Engineer: The target is an NlpE-like protein from Sphingomonadales.

Target sequence: MRRAAILLGALAAASCGGAGGPAPRPLATNVSAARPLAELPQQDLQQGQCGMALWQRTEPARRIAFVLDEPATIRIVDDGKVIVLARTASEGDPVVRHAPVQRFAGAGHSVTIDVRMEQREGLTAGAIIPEGTLTSQSARGSVVLPVFGLIGCR

Starting minibinder: MENSKKILKLLKELLEGEIDFSTFEKAVKDLVAQVKDKEERERILNVLLQAVAVGNEEVFIEYIKRKQ

Predicted starting complex, target first:
């Protein structure tokens, strides 16, 4: 298990404190900090699809997302269940039918992926993703996760 | 196709969490480099990416069966 797991100290973003008889701080911030995304179950590809799989850099690495080019969707686990979000935007030149920046939304969730893709020698229908981020946002809070991954096609 | 069985073993180890991605990638690159036919190297790599993306070694097992 070789992870470059030296985490830079996270400087807390300044937040305004509540005043006077305040409600408890929103649990969403606490939940996002304490609960990274869960591992996604085995996925599948239909003929003609390209799937991007993303792993969170954990020990061991955990596959947390699966992105399809058509239909343009992402799958993640939320509260123990696989949810499917539709793509709402993409930016940048595609590699193997996947843009480096993609945004998804649905069911009160939004997800943004921002990845670097490389087609290494011999990869004609696939790519490597040496680094990137996945941002997941919902009513329960927000998390920004460093990821790596790959694209495979059927 | 002696290397196909070695590659399958590495794929199973990766998917079961016994080795990490860096170890898998290095070992597979060495084995694939031994395949002289460029088109076969490309097919092996692409099928491996499919298998890892979906998390299912059966994708690669079926590829091996078709080549026999």

Analyst: The structures and binding outcomes here all come from a computational model, not from measurement.

Engineer: Hypothetically, would proline in place of the binder's Leu49 make it worse or better at binding?

Analyst: Far worse, by prediction. Leu49 sits in the binder's third helix and rests against the target's Leu123, Gly126 and Leu150. With proline, the model finds no reliable way to dock the binder. Proline cannot donate a backbone hydrogen bond, so it probably distorts the helix. The starting design remains our reference, the best so far.

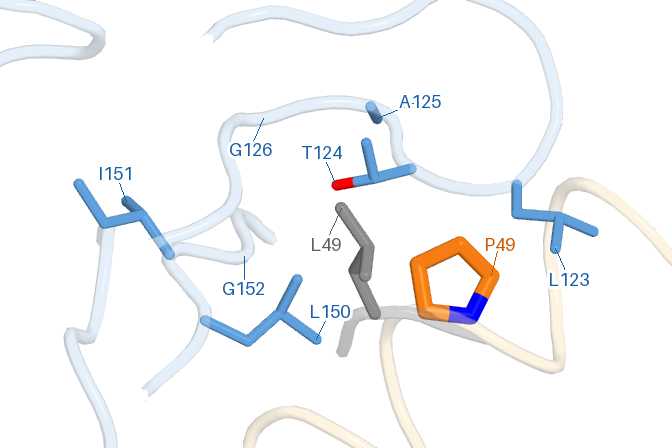
Proline in place of binder Leu49 near target Leu123, Gly126 and Leu150, with the old side chain gray, the new one orange and target residues blue. These views use one predicted model apiece and draw its polar contacts as dashes; a bond that most other predictions lack is treated as absent in the text.

Engineer: Does the variant with threonine in place of Val54 lose affinity?

Analyst: No, it is predicted to gain affinity. At this position in the third helix, both residues make backbone hydrogen bonds to the target's Gln43 and Arg63 and lie against its Gln43, Asp44 and Leu45. Valine also touches target Phe66. Threonine keeps the branched shape and adds a hydroxyl, which may suit this partly polar site, though no new contact explains the gain. This variant becomes the reference.

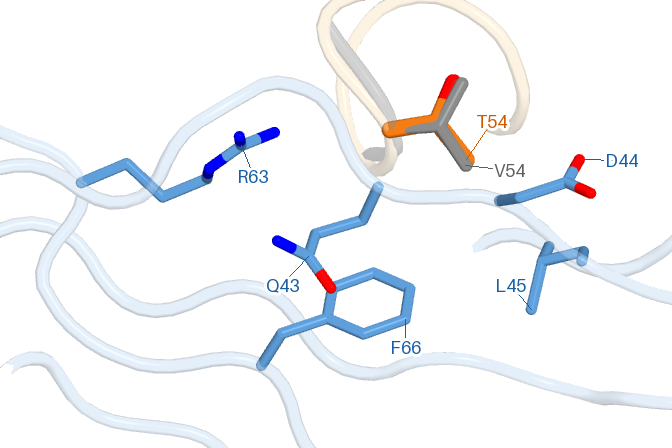
Threonine in place of binder Val54, with target Gln43, Asp44, Leu45, Arg63 and Phe66.

Engineer: Can a variant with glutamate in place of the binder's Leu45 out-bind the reference?

Analyst: No, it is predicted to fall far short. This third-helix leucine covers the target's Gly122 and Leu123, whereas glutamate only grazes Leu123, along with target Arg3, Ala4 and Leu7. Binder Glu42 also leaves Gly122, and binder Asn46 loses its hydrogen bonds to target Thr124. A charge on this nonpolar patch seems to unsettle the neighboring contacts too.

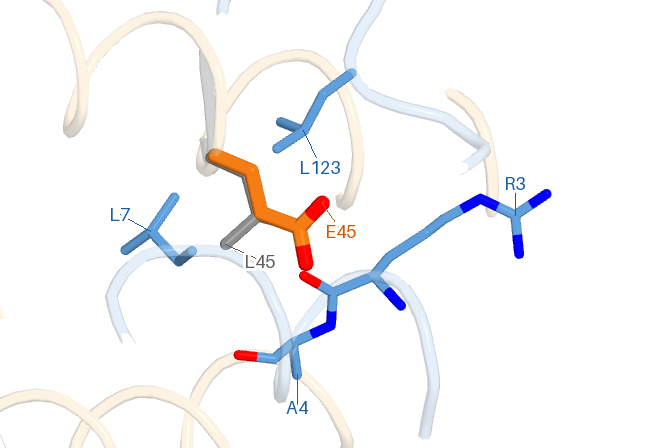
Glutamate in place of binder Leu45 near target Arg3, Ala4, Leu7 and Leu123, with the old binder laid onto the new pose.

Engineer: Is the effect of tryptophan in place of Val52 positive, negative or null?

Analyst: Strongly negative in the model. Both side chains reach from the third helix to the target's Trp55 and Leu150, but with tryptophan, binder Leu49 loses its contact with Leu150. The large ring gains no new partner and may keep the helix from settling against the target's strands.

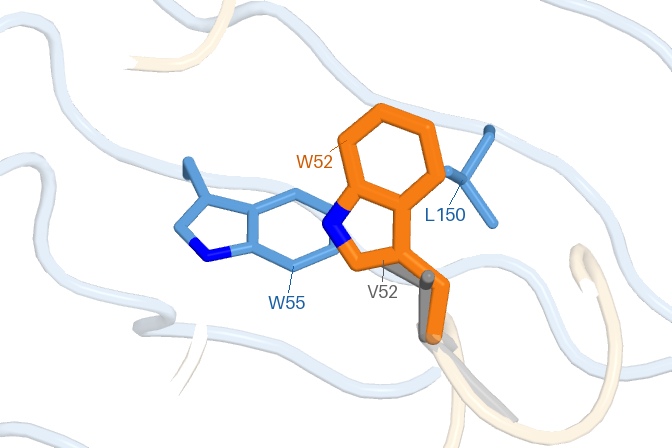
Tryptophan in place of binder Val52, beside target Trp55 and Leu150.

Engineer: Is binding lower or higher with methionine in place of the binder's Ala53?

Analyst: Neither; predicted binding is essentially the same. Methionine keeps alanine's backbone hydrogen bond to target Arg63 and spreads over the target's Gly51, Ala53, Phe66, Leu150, Ile151 and Gly152. Binder Gln50 also gains a hydrogen bond to the backbone of target Cys153. However, binder Leu45, Asn46 and Leu49 lose touch with target Leu123, Ala125 and Gly126, respectively. The gains and losses plausibly cancel, and alanine stays.

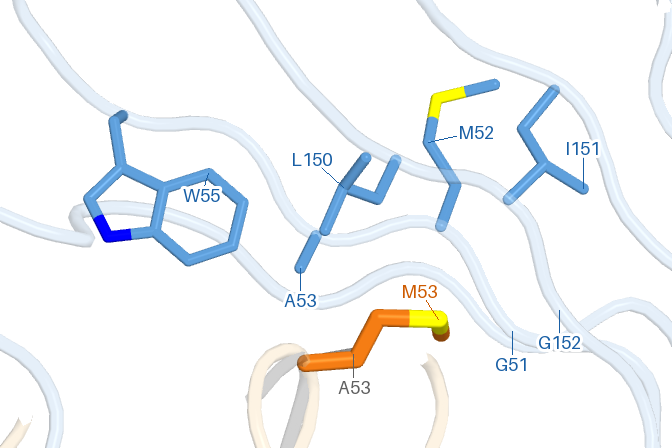
Methionine in place of binder Ala53 near target Gly51, Ala53 and Leu150 to Gly152, with the old binder laid onto the new pose.

Engineer: Would histidine in place of Thr54 likely compromise the binder's hold?

Analyst: Yes, the prediction is that it would, severely. Threonine lies against the target's Gln43 to Leu45 loop, its backbone bonded to Gln43 and Arg63. Histidine yields no trustworthy bound structure. My inference is that a ring is too bulky where the two backbones come so close.

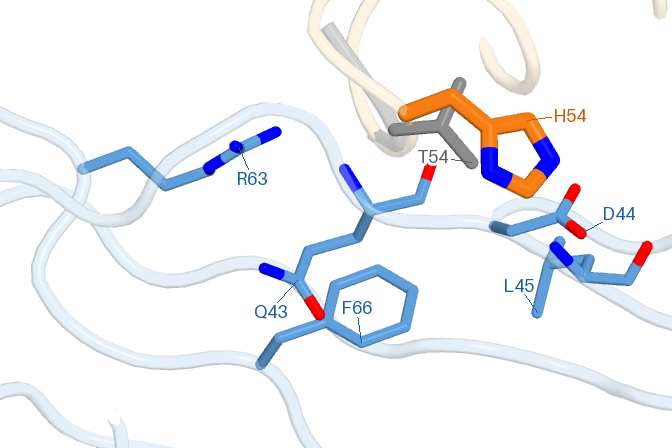
Histidine in place of binder Thr54, laid onto the earlier pose near target Gln43, Asp44, Leu45, Arg63 and Phe66.

Engineer: Would tyrosine in place of Thr54 make binding worse or better?

Analyst: Much worse, according to the model, which again cannot place the binder with confidence. Tyrosine has a hydroxyl, as threonine does, but at the far end of a large ring. It probably cannot nestle against the Gln43 loop while preserving the backbone hydrogen bonds.

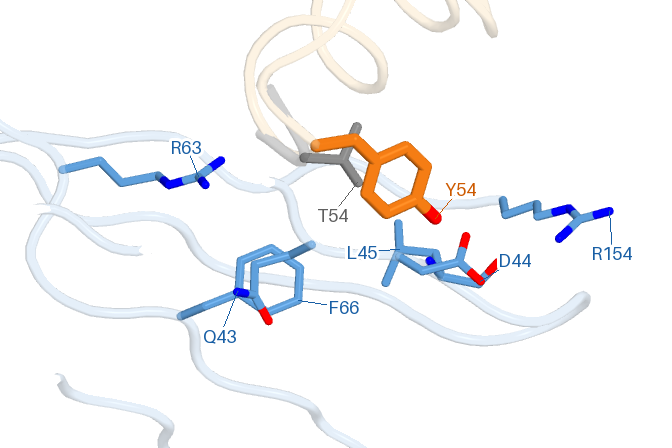
Tyrosine in place of binder Thr54, laid onto the earlier pose near target Gln43, Leu45, Arg63, Phe66 and Arg154.

Engineer: Does glutamine in place of Val52 cost affinity?

Analyst: Yes, predicted affinity is lost. Glutamine keeps valine's contact with target Leu150 but not with Trp55, and the binder shifts. Phe21, in its second helix, comes off target Trp55 and Phe148, and binder Asn46 loses its bond to the Thr124 backbone. Taken with tryptophan, this suggests the site favors a side chain that is both compact and nonpolar.

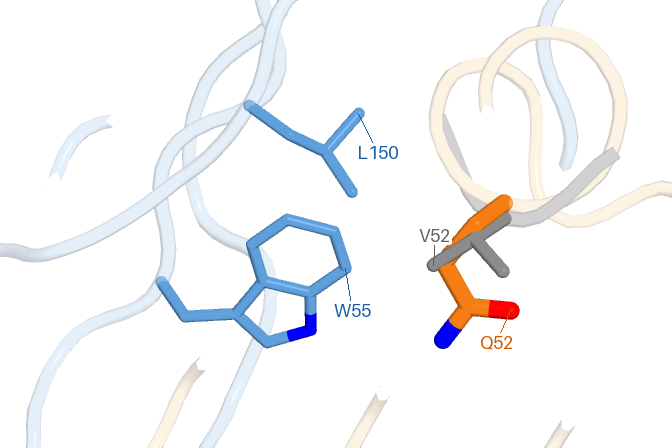
Glutamine in place of binder Val52, with target Trp55 and Leu150.

Engineer: Can the variant with alanine in place of Leu49 out-bind the reference?

Analyst: Yes, in the prediction it can. Leucine presses on the target's Leu123, Gly126 and Leu150, while alanine merely brushes Leu123, Leu150, Ile151 and Gly152. Binder Phe21 also loses target Trp55, and binder Ala53 loses its backbone bond to Arg63, so the contacts do not explain the improvement. Alanine favors a helix, unlike proline, and may relieve some crowding. The reference now carries Ala49 and Thr54.

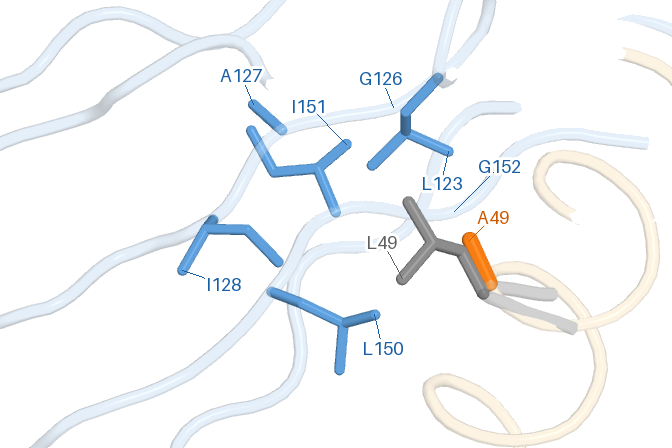
Alanine in place of binder Leu49, near target Leu123, Gly126, Leu150, Ile151 and Gly152.

Engineer: What is the effect on affinity of arginine in place of Lys12: positive, negative or null?

Analyst: Null, as modelled. This position is in the binder's first helix, and neither side chain makes a lasting contact with the target. The positive charge is also preserved, so little change is expected. Lysine stays.

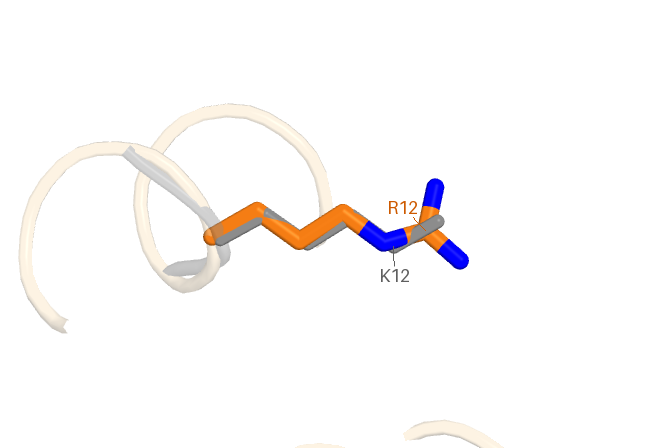
Arginine in place of binder Lys12, with no target residue close enough to be drawn.

Engineer: Is binding lower or higher after putting serine in place of Glu42?

Analyst: Neither; the computed binding is about the same. Glutamate, in the third helix, leans on the target's Gly122 and Thr124. Serine instead forms a hydrogen bond to the Gly122 backbone, while binder Thr54 loses a contact with target Phe66 that it has in the current reference. The negative charge appears dispensable, but with no gain, Glu42 is kept.

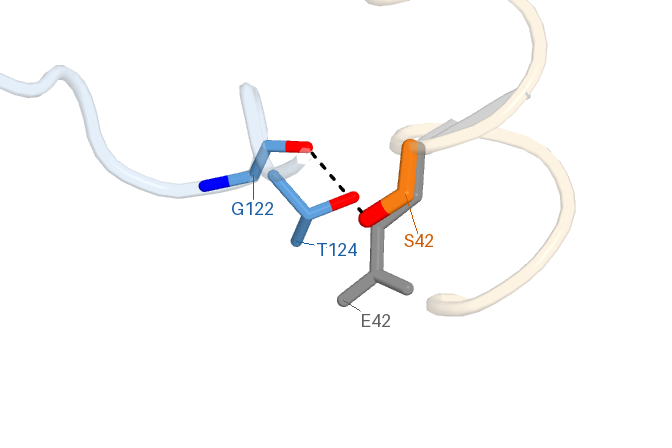
Serine in place of binder Glu42, with target Gly122 and Thr124.

Engineer: Would methionine in place of Asn46 likely weaken the hold on the target?

Analyst: Yes, a large loss is predicted. Asparagine reaches from the third helix to hydrogen-bond with the target's Thr124 side chain and the backbone of Thr124 and Ala125. Methionine retains only the packing against Ala125. Binder Glu42 loses Gly122 and Thr124, and binder Gln50 loses Cys153. New contacts from binder Phe21 to target Leu150 and from binder Gly55 to target Gln42 do not compensate. The exposed loop backbone seems to need a polar partner.

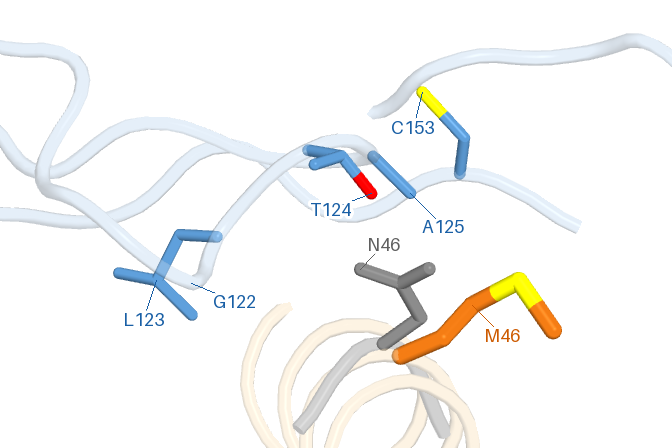
Methionine in place of binder Asn46, near target Gly122 to Ala125 and Cys153.

Engineer: Hypothetically, would phenylalanine in place of Val52 make the binder worse or better?

Analyst: Far worse, the model predicts. The ring keeps valine's partners, target Trp55 and Leu150, and adds target Leu8. But binder Phe21 loses target Phe148, and binder Thr54 loses target Phe66. As with tryptophan, extra bulk here appears to pry other contacts apart.

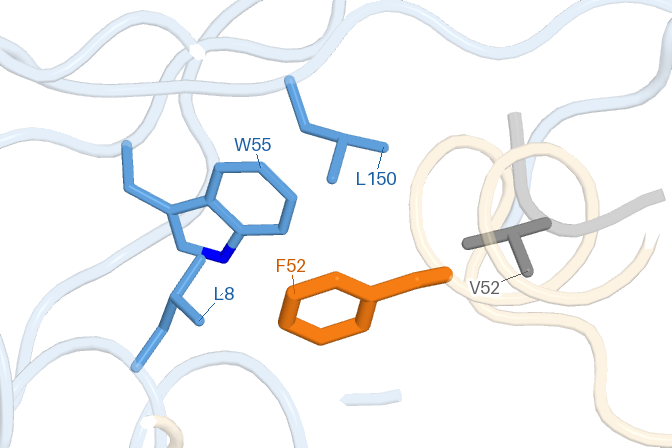
Phenylalanine in place of binder Val52, with target Leu8, Trp55 and Leu150.

Engineer: Does the variant with alanine in place of Thr54 lose affinity?

Analyst: Yes, its predicted affinity drops, though less sharply than with a ring here. The backbone bond to target Gln43 survives, but the packing against the target's Gln43, Asp44, Leu45 and Phe66 disappears. The binder shifts, and its Ala53 meets target Gly152. A methyl group is apparently too small to fill the site.

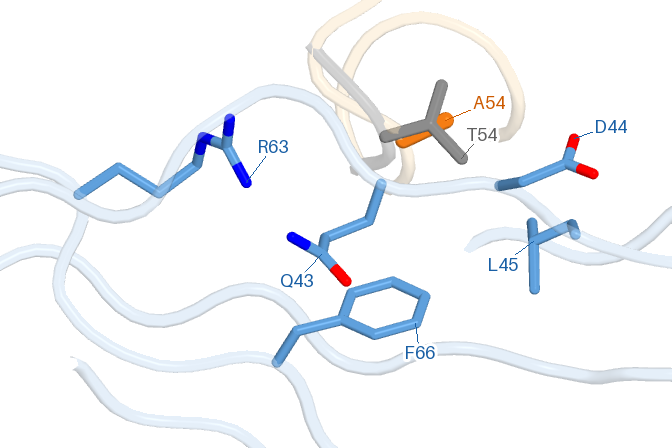
Alanine in place of binder Thr54, with target Gln43, Asp44, Leu45, Arg63 and Phe66.

Engineer: Can glutamine in place of the binder's Ala53 beat the reference?

Analyst: No, it falls well short in the prediction. Alanine lightly touches the target's Gly51, Ala53, Arg63, Phe66, Leu150 and Gly152, and glutamine gives no dependable docking. Since methionine is tolerated, length alone is an unlikely cause, and burying a polar amide on this mostly nonpolar surface is more plausible. The methionine variant still has Leu49, though, so the comparison is imperfect.

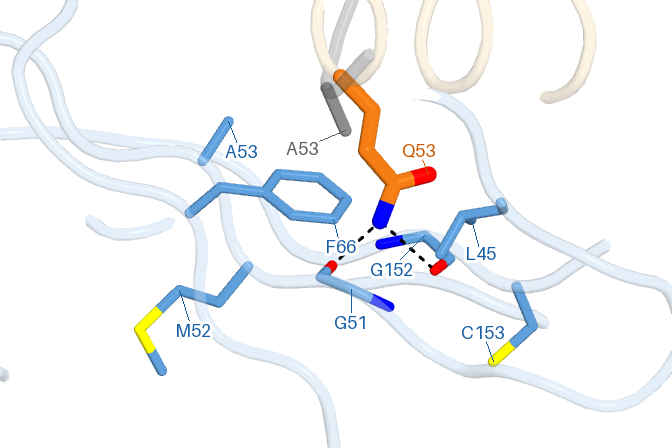
Glutamine in place of binder Ala53, near target Gly51, Ala53, Phe66 and Gly152.

Engineer: Is the effect of valine in place of Thr54 positive, negative or null?

Analyst: The predicted effect is null. Valine keeps the backbone bond to target Gln43 and the packing on the target's Gln43, Asp44, Leu45 and Phe66. Backbone bonds from binder positions 53 and 54 to target Arg63 return, while binder Phe21 loses target Phe148. Threonine's advantage alongside Leu49 does not show alongside Ala49, so their shared shape probably matters more than the hydroxyl. Thr54 stays.

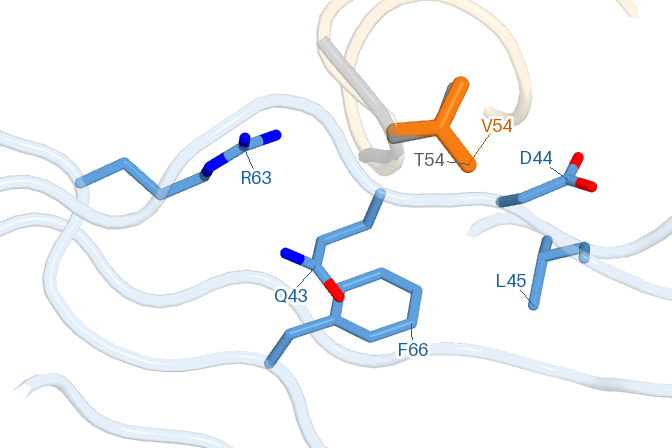
Valine in place of binder Thr54, with target Gln43, Asp44, Leu45, Arg63 and Phe66.

Engineer: With Ala49 present, is binding lower or higher with tyrosine in place of Thr54?

Analyst: Much lower, by prediction. Threonine's fit against the Gln43 loop and Phe66 again gives way to a complex the model cannot settle on. Trimming position 49 evidently does not make room for a ring at 54.

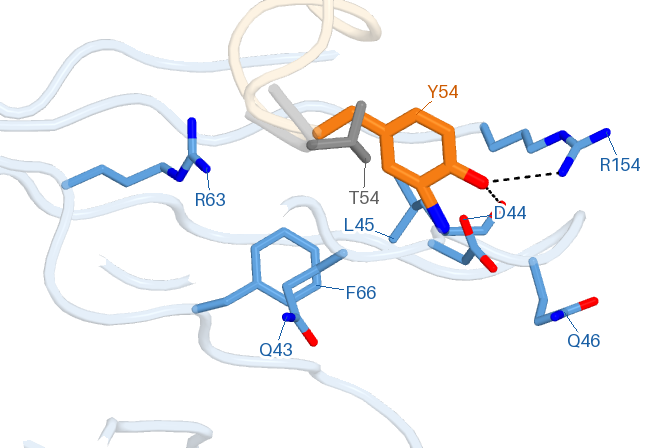
Tyrosine in place of binder Thr54, laid onto the earlier pose near target Gln43 to Gln46, Arg63, Phe66 and Arg154.

Engineer: Which design is best overall?

Analyst: The one with two substitutions, alanine in place of Leu49 and threonine in place of Val54. It is predicted to bind far better than the starting design, and its interface is modelled with confidence.

Final sequence: MENSKKILKLLKELLEGEIDFSTFEKAVKDLVAQVKDKEERERILNVLAQAVATGNEEVFIEYIKRKQ

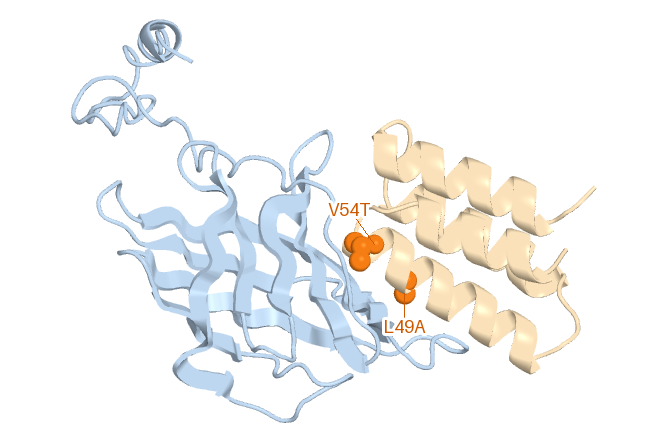
The final complex, with the target pale blue, the binder pale orange and the substituted side chains Ala49 and Thr54 as orange spheres.

Engineer: What does this target want from a binder?

Analyst: The predictions favor an intact third helix with side chains sized closely to their sites. Toward the target's Gly122 to Ala125 loop, they favor nonpolar leucine at binder position 45 and hydrogen-bonding asparagine at 46, while 42 accepts glutamate or serine. Toward the strands, they favor alanine at 49, valine at 52 against target Trp55 and Leu150, and a nonpolar residue at 53. Position 54 does best with small, branched threonine or valine, its backbone bonded to target Gln43.

Other modelled contacts are never varied, so their preferences remain open: binder Phe21 on target Ile128 and Phe148, Glu25 in a salt bridge with target Arg120, Gln50 on target Cys153 and Arg154, and Asn56 on target Gln42.

The predictions argue against proline at 49, aromatic rings at 52 or 54, glutamine at 52 or 53, glutamate at 45, methionine at 46 and trimming 54 to alanine.